Reworking a nanobody against a DUF1963 domain-containing protein, one candidate at a time

The target is a DUF1963 domain-containing protein from Bradyrhizobium, and the binder is a nanobody. Residues are numbered sequentially along each chain.

Target sequence: MTPLMERLLERLQTGWRPKADEIDMRFPQRAMARWEFWPSRHASRPHMLIAGWPVDDDGAWPQFTEQVLWIDEDLEWALCEDGFWWL
Starting binder sequence: QVQLVESGGGLVQAGGSLRLSCAASGITVSISIMAWYRQDPGKQRALVARITIGGRTKYDDSVKGRFTISRDNAKNTVHLQMNSLKPEDTAVYYCNAIGLPGALFYWGQGTQVTVSS

The predicted pose of the binder on its target:
């Protein structure tokens, strides 16, 4: 997890919530369509992922985020180990 | 410590009904995202139904109109009413909670639902 992501997590813990114009543009930002939580039961990595199609990806198979670190209360976004995802 | 305990599973004839219950402790259902997942042998868990804090629901297409997720905040419990059951509904059903704020995921031990033809 990068220092930028750690600072984002720290801000979230203070009660701050992102709006589109408040996200640092250096932070990877992507959007995921037709998404769903993907529970991992892997013994070494018991965590939740998000599976879906990144915007403009029309492939046959969904793509996966890395571990979900923070989920929006209204399910409009998630912070994952691989970056920020608009949902 | 957070604990989710499922109950209400069992054997039922096709066309019948079951009501699953998930009793939560250590977490408050009314401020959590609650869900039911199912697991078939050799497969990953799949979403059946989810209810958000605001009461919005999402259902898998195969259960829409037959299953209803609800919560009882006074009893700190989430329910899945399963009507018009089909043999294809046979699975282990798991209660899931996302503790907010953040993303703390919790799971129950599962309850078996078996629908005979």
């Amino acid at each position: 997890m990068t220092p930028l992501m750690e600072r984002l997590l720290e801000r979230l813990q203070t009660g701050w919530r992102p709006k589109a114009d408040e996200i640092d543009m250096r932070f990877p930002q992507r959007a995921m369509a037709r998404w769903e939580f993907w529970p991992s039961r892997h013994a070494s990595r018991p965590h939740m992922l998000i599976a879906g199609w990144p915007v403009d990806d029309d492939g046959a198979w969904p793509q996966f985020t890395e571990q979900v670190l923070w989920i929006d209360e209204d399910l409009e976004w998630a912070l994952c180990e691989d970056g920020f995802w608009w949902l | 410590q957070v604990q989710l305990v499922e109950s209400g599973g069992g054997l039922v004839q096709a066309g019948g009904s079951l009501r699953l219950s998930c009793a939560a402790s250590g977490i408050t259902v009314s401020i959590s995202i609650m869900a039911w997942y199912r697991q078939d042998p050799g497969k990953q868990r799949a979403l059946v139904a989810r209810i958000t804090i605001g009461g919005r629901t999402k259902y898998d297409d195969s259960v829409k109109g037959r299953f209803t997720i609800s919560r009882d905040n006074a009893k700190n419990t989430v329910h899945l009413q399963m009507n018009s059951l089909k043999p294809e509904d046979t699975a282990v059903y798991y209660c899931n909670a996302i503790g907010l704020p953040g993303a703390l995921f919790y799971w129950g031990q599962g309850t078996q639902v078996t629908v005979s033809s």

Every structure and every binding outcome described here was calculated by computer; none was measured at the bench.

The first candidate carried P101Y + F105W, both in CDR3. In the starting binder, P101 lay against the target's W70, while F105 touched F37, M48 and V68. The predicted effect on the binder's hold on the target: far tighter. This candidate became the parent sequence. Y101 still met W70 and now reached L9 and Q13 as well, while W105 touched F37, P39 and M48. Nearby, L100 gained a backbone hydrogen bond with the target's I71. Larger aromatic side chains probably covered more of this largely hydrophobic surface, though the two swaps cannot be credited separately.

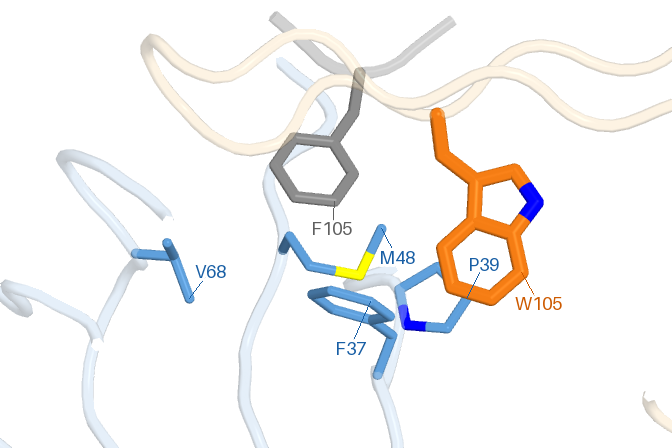
F105W beside the target's F37, P39, M48 and V68, with the old side chain in gray, the new one in orange and the target's residues in blue. Here and below, any dashes link polar atoms that lie close in one sampled model; the discussion ignores those that don't recur across predictions.

Next came I98W + L100W + Y101V, again all in CDR3. I98 had touched the target's F37, L100 had touched W70, I71 and E73 while sharing a backbone hydrogen bond with I71, and Y101 had touched L9, Q13 and W70. With these swaps in place, the complex was predicted to be far less stable, so the parent sequence stayed. The binder shifted on the target. W98 moved to W70 and I71, W100 kept its neighbours but not the backbone bond, and V101 had no lasting contact. Two bulky tryptophans may have been too large for the old arrangement.

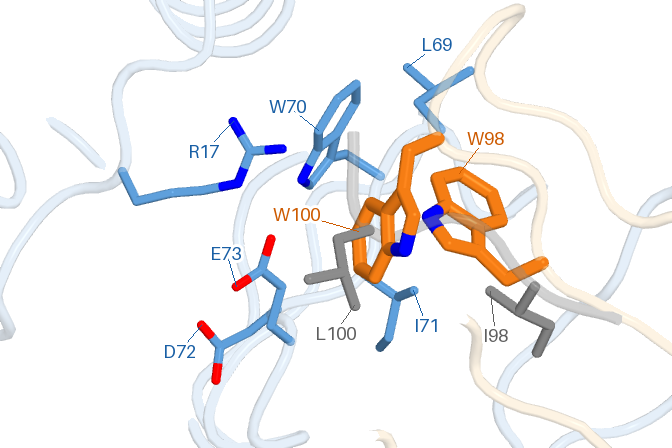
I98W and L100W near the target's R17, L69, W70, I71, D72 and E73, with the old binder laid onto the new pose.

The third candidate paired I53Y in CDR2 with G102F in CDR3. I53 had touched the target's E73 and bonded to it backbone to backbone; G102 had made a similar backbone bond with L69. Under this variant, interaction with the target was predicted to be strongly disfavoured, and the parent sequence was kept. The model gave no dependable placement for either new residue. A large ring replacing glycine, which has no side chain, may have crowded the contact, but I53Y could equally be involved.

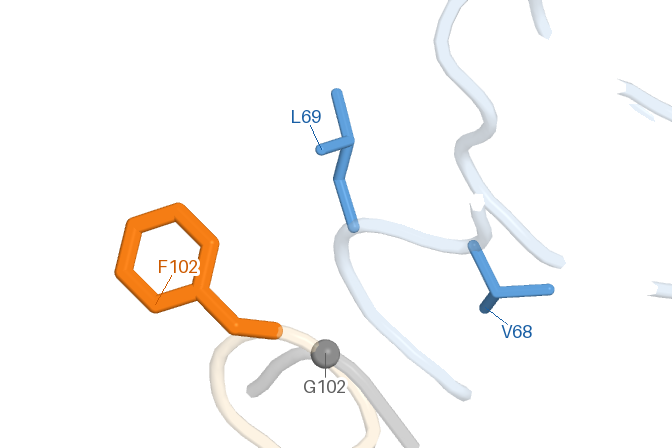
G102F near the target's V68 and L69.

I53V was then tried alone. I53 still had its contact and backbone hydrogen bond with the target's E73. The predicted result against the target: an improvement on the parent sequence, and V53 was carried forward. V53 kept both interactions, while L100 lost its contact with I71. The contacts therefore do not explain the gain.

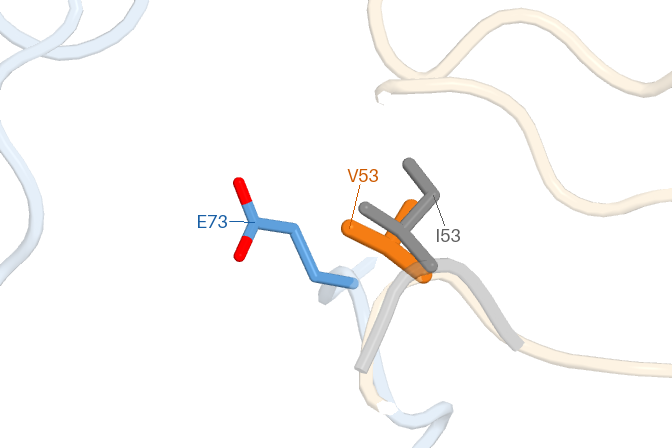
I53V beside the target's E73.

The next candidate joined I33V in CDR1 to G54R in CDR2. I33 had rested on the target's I71 and L75, and G54 had used its backbone to hydrogen-bond to D74. Predicted effect on the binder's hold on the target: looser. The parent sequence did not change. V33 kept L75 but lost I71, while R54 touched E73 and D74 and formed a salt bridge with E73. The shorter valine may have left part of the hydrophobic contact unfilled, but this pair alone could not show which swap mattered.

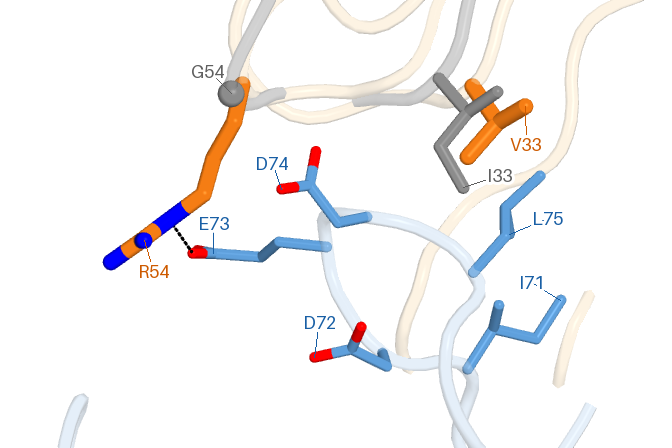
I33V and G54R near the target's I71, D72, E73, D74 and L75.

G54R was tested by itself on the same parent, where G54 still had its backbone hydrogen bond to the target's D74. With R54 in place, the complex was predicted to be about as stable as before, and the parent sequence stayed. R54 formed a salt bridge with E73 and touched D74. The new charge pairing may simply have offset the lost backbone bond. Since G54R alone was neutral, the previous candidate's predicted loss points to I33V.

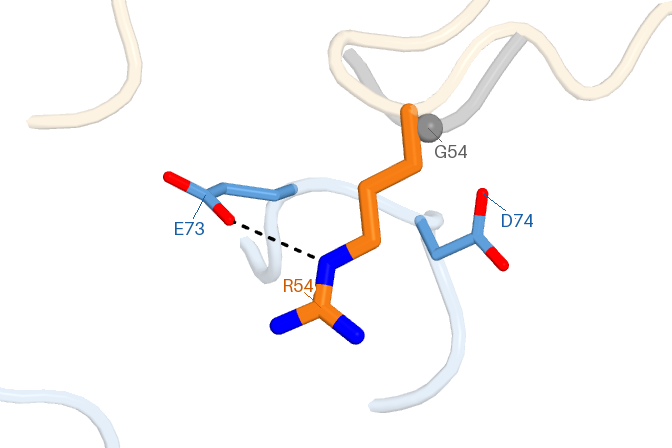
G54R beside the target's E73 and D74.

I33L + G54R + L104P followed. I33 had touched the target's I71 and L75, G54 had bonded to D74 through its backbone, and L104, in CDR3, had made only marginal contact with P46. Under this variant, interaction with the target was predicted to be favoured, and all three swaps were carried forward. L33 added F37 to its two earlier neighbours, R54 touched E73 and D74, and P104 had no lasting contact. Leucine's extra reach to F37 is a plausible contributor, but L104P or the combination could also account for the gain.

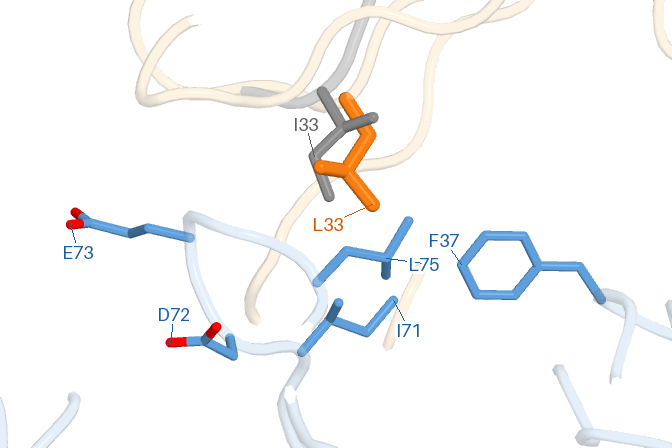
I33L near the target's F37, I71, D72, E73 and L75.

V53P came next, as a single swap. V53 had touched the target's E73 and shared a backbone hydrogen bond with it. The predicted result against the target: no real change from the parent sequence, which was retained. P53 still touched E73 but lost the backbone bond, as might be expected of proline, which lacks a backbone N–H. That bond appears to be dispensable in the model.

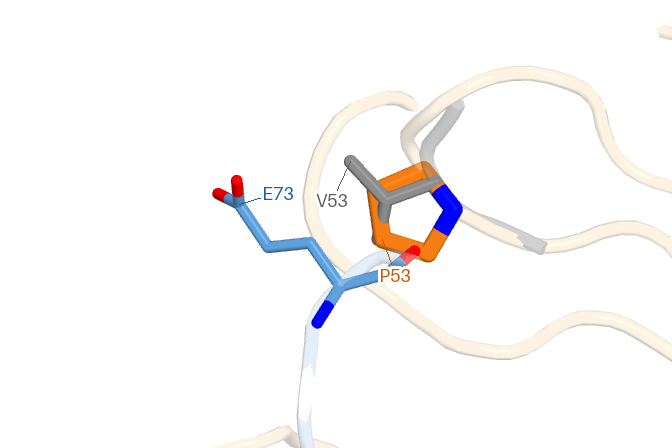
V53P beside the target's E73.

Three CDR2 arginines were then replaced together: R50I + R54L + R56K. R50 had touched the target's F37 and L75, R54 had touched E73 and D74, and R56 had touched D74 and formed a salt bridge with E76. Predicted effect on the binder's hold on the target: far looser. The parent sequence stayed. No trustworthy placement emerged for the new residues. Losing two positive charges near an acidic stretch may have hurt, although an uncharged residue at 54 had been tolerated before.

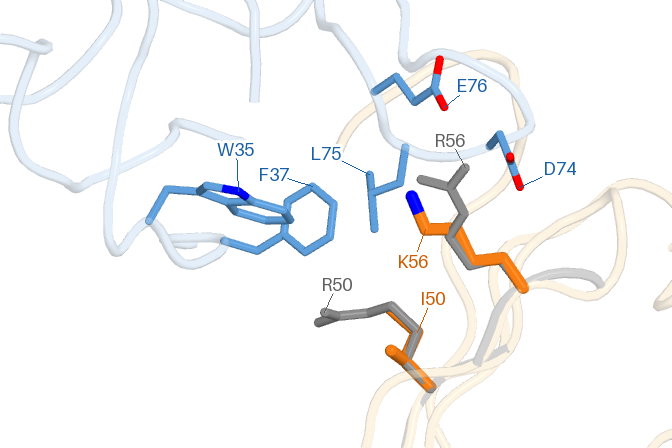
R50I and R56K near the target's W35, F37, D74, L75 and E76, with the variant laid onto the earlier design's pose.

R50M + Y101G was next. R50 had touched the target's F37 and L75, and Y101 had touched L9, Q13 and W70. With both swaps made, the complex was predicted to be far less stable, and the parent sequence was kept. M50 held on to F37 and L75, but G101 only grazed V68 and L69. Glycine has no side chain to replace the tyrosine's contacts, which probably mattered, though R50M cannot be cleared.

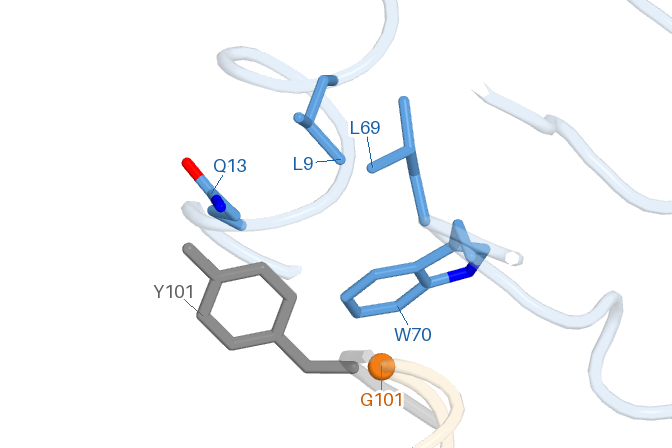
Y101G near the target's L9, Q13, L69 and W70.

T52I + Y101F made gentler changes. T52, in CDR2, had hydrogen-bonded to the target's D74 and touched D74 and L75; Y101 had touched L9, Q13 and W70. Under this variant, interaction with the target was predicted to be disfavoured, and the parent sequence remained. Both new side chains kept their predecessors' neighbours, but the bond from position 52 to D74 was gone. Each swap removed a hydroxyl group, so lost polar character is a possible cause.

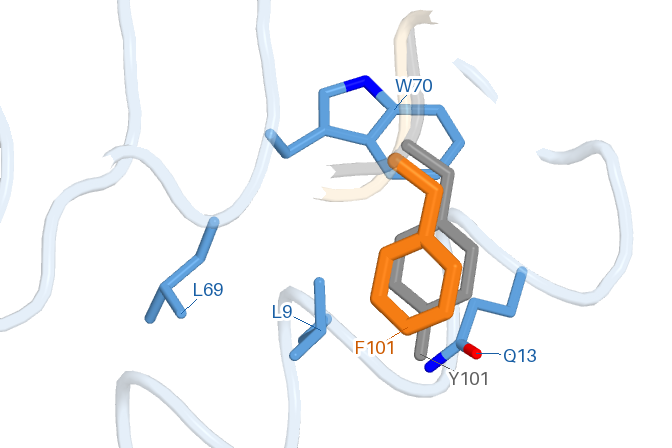
Y101F near the target's L9, Q13, L69 and W70.

R56G + G102S came next. R56 had touched the target's D74 and formed a salt bridge with E76, while G102 had bonded to L69 through its backbone. The predicted result against the target: about level with the parent sequence, which was kept. G56 made no lasting contact, S102 preserved the backbone bond, and R54 gained a salt bridge with D74. That new charge pairing may have compensated for the lost one.

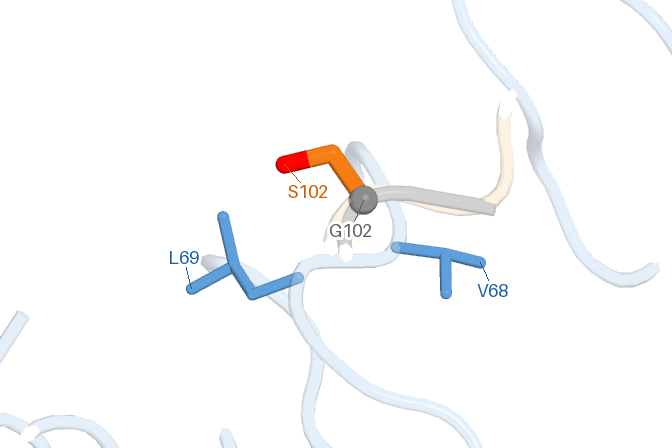
G102S near the target's V68 and L69.

The next candidate combined Y101V + W105M. Y101 had touched the target's L9, Q13 and W70, and W105 had spanned P39, P46, H47 and M48. Predicted effect on the binder's hold on the target: looser. The parent sequence was retained. V101 kept only W70, while M105 touched F37 and M48. Replacing two aromatic side chains with smaller ones probably cost contact area.

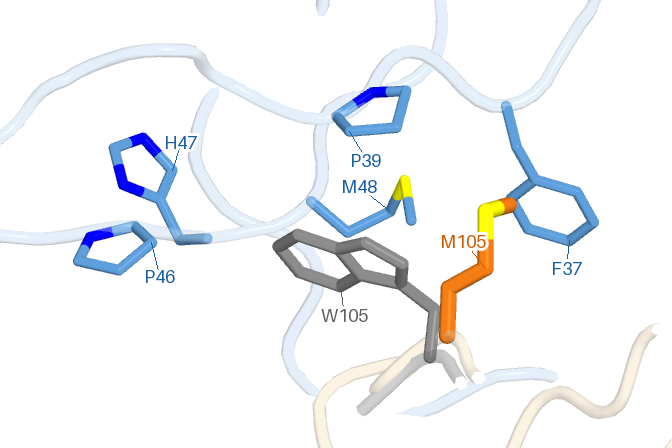
W105M near the target's F37, P39, P46, H47 and M48.

R56T + I98E + W105I followed. R56 had paired with the target's E76 and touched D74, I98 had rested on F37, and W105 had touched P39, P46, H47 and M48. With these swaps, the complex was predicted to be far less stable, and the parent sequence stayed. No reliable placement emerged for the new residues. A charged glutamate is a poor match for F37, which may have contributed, but the three effects cannot be separated.

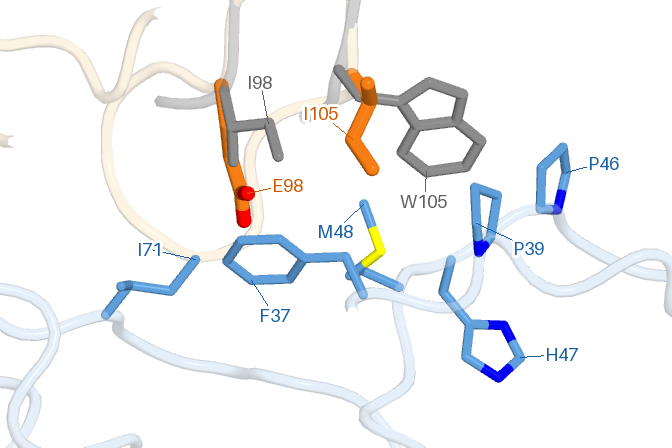
I98E and W105I near the target's F37, P39, P46, H47, M48 and I71, with the variant laid onto the earlier design's pose.

R50P + G99K + L100I was tried next. R50 had touched the target's F37 and L75, G99 had only brushed I71, and L100 had touched W70, I71 and E73 and shared a backbone hydrogen bond with I71. Under this variant, interaction with the target was predicted to be strongly disfavoured, and the parent sequence was kept. The binder took up a different pose: P50 met W38 and P39, while K99 and I100 made no lasting contact. The loss of L100's contacts fits the result, but not which swap caused it.

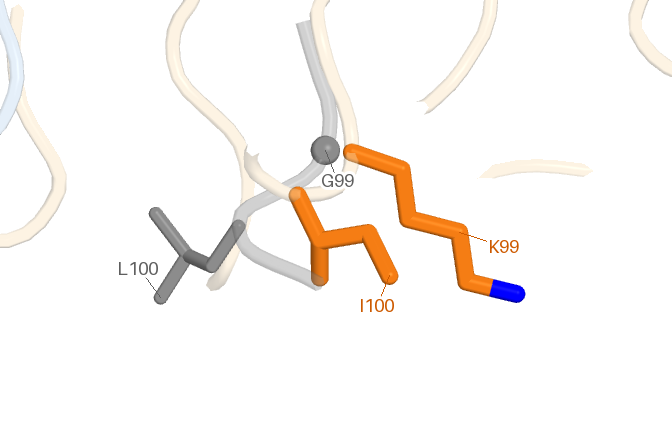
G99K and L100I, with the old binder laid onto the new pose and no target residue close enough to be drawn.

V53I + Y101F + W105M came next. V53 had touched and backbone-bonded to the target's E73, Y101 had touched L9, Q13 and W70, and W105 had touched P39, P46, H47 and M48. The predicted result against the target: a step back from the parent sequence, which stayed. I53 and F101 preserved the listed interactions, but M105 touched only F37 and M48. The loss of tryptophan's broad aromatic surface is a likely contributor.

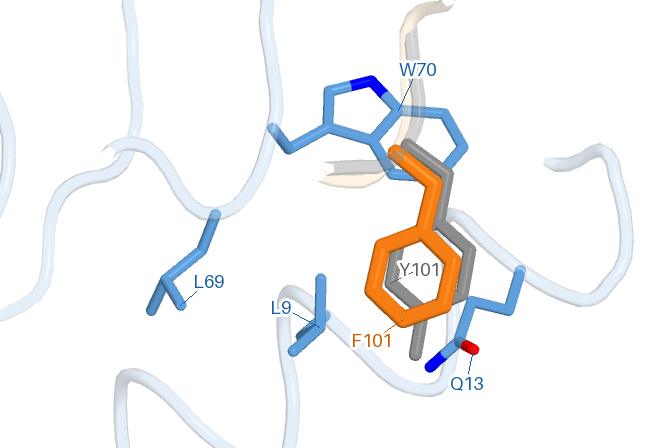
Y101F near the target's L9, Q13, L69 and W70.

In I98V + Y101L + A103S, all three positions lay in CDR3. I98 had touched the target's F37, Y101 had touched L9, Q13 and W70, and A103 had touched M48, V68 and I71. Predicted effect on the binder's hold on the target: far looser. The parent sequence remained. V98 kept F37, L101 kept only W70, and S103 was left with a glancing contact at P46. A polar serine probably suited that hydrophobic pocket less well, alongside the loss of tyrosine's reach.

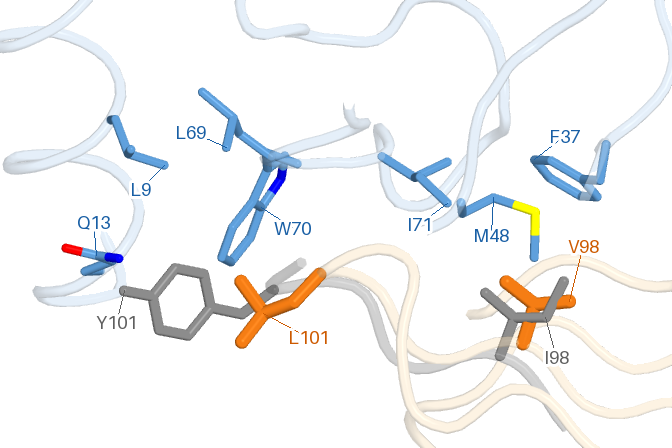
I98V and Y101L near the target's L9, Q13, F37, M48, L69, W70 and I71.

R50K + W105P followed. R50 had touched the target's F37 and L75, and W105 had touched P39, P46, H47 and M48. With both swaps in place, the complex was predicted to be far less stable, and the parent sequence was kept. Neither new residue could be placed with confidence. Proline is much smaller than tryptophan and not aromatic, a plausible part of the loss; lysine's positive charge did not rescue the pair.

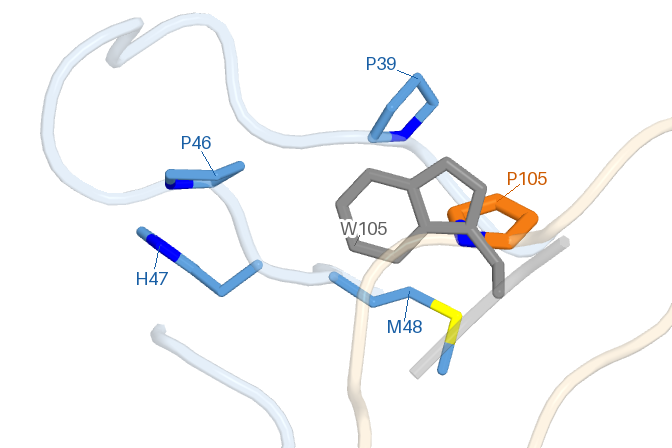
W105P near the target's P39, P46, H47 and M48.

Finally, V53R was tried alone. V53 had touched the target's E73 and shared a backbone hydrogen bond with it. Under this variant, interaction with the target was predicted to be disfavoured, so the parent sequence stood. R53 kept both interactions and added a salt bridge with E73, but L33 and R50 both lost contact with F37. The added charge pairing may not have repaid those losses.

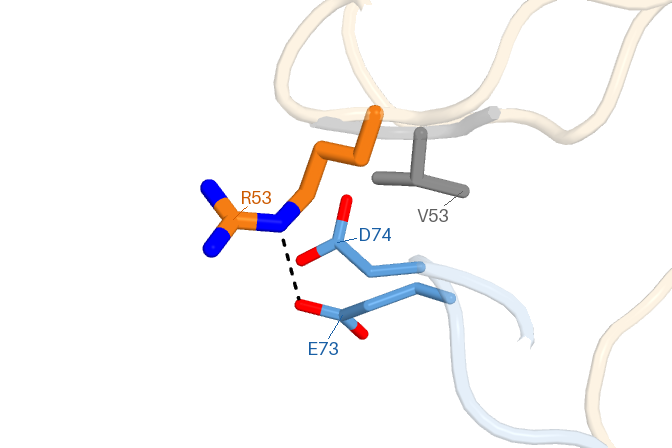
V53R beside the target's E73 and D74.

The best design overall was therefore the I33L + G54R + L104P candidate, which also carried P101Y, F105W and I53V. Its hold on the target was predicted to be far tighter than the starting binder's.

Final binder sequence: QVQLVESGGGLVQAGGSLRLSCAASGITVSISLMAWYRQDPGKQRALVARITVRGRTKYDDSVKGRFTISRDNAKNTVHLQMNSLKPEDTAVYYCNAIGLYGAPWYWGQGTQVTVSS

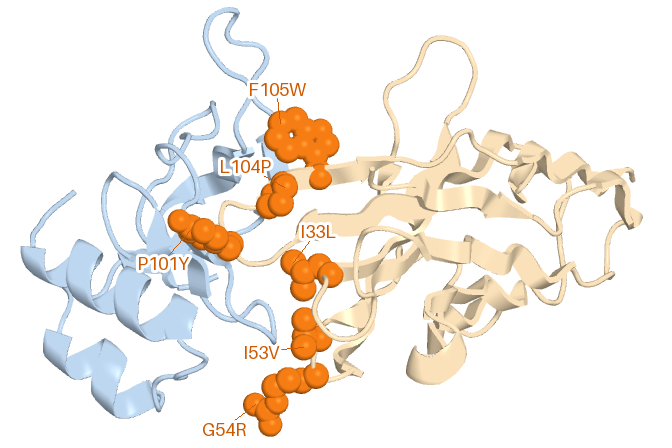
The whole final complex, with the target in pale blue, the binder in pale orange and the side chains that differ from the start shown as orange spheres.

The predictions favor a binder that lays broad aromatic side chains across this target's hydrophobic surface. Y101 covers L9, Q13 and W70, and W105 covers P39, P46, H47 and M48. Every later replacement at either position came with a predicted loss, including phenylalanine at 101 and methionine at 105, but always alongside other swaps, so their separate costs remain uncertain.

Around them, hydrophobic side chains of the right size seem best. Position 33 favors leucine or isoleucine over valine, near I71 and L75. I98 meets F37, L100 meets W70 and I71, and the small A103 sits among M48, V68 and I71. Tryptophan or isoleucine at 100, glutamate at 98 and serine at 103 appeared only in candidates predicted to be much weaker, so they are best avoided, with the same caution about shared blame. Position 102 accepted serine beside R56G; phenylalanine there came with a large predicted loss.

Near the acidic residues E73, D74 and E76, charge helps less simply than it might seem. R50 is worth keeping, since all four replacements came in much weaker candidates, yet its final contacts are with F37 and L75. Arginine at 54 was no better than glycine when tested alone, and R56 could become glycine alongside G102S without a clear loss. At 53, valine was predicted to be better than isoleucine and about equal to proline, while arginine was worse despite its new salt bridge. The predictions thus favor protecting the hydrophobic contacts before adding more charge.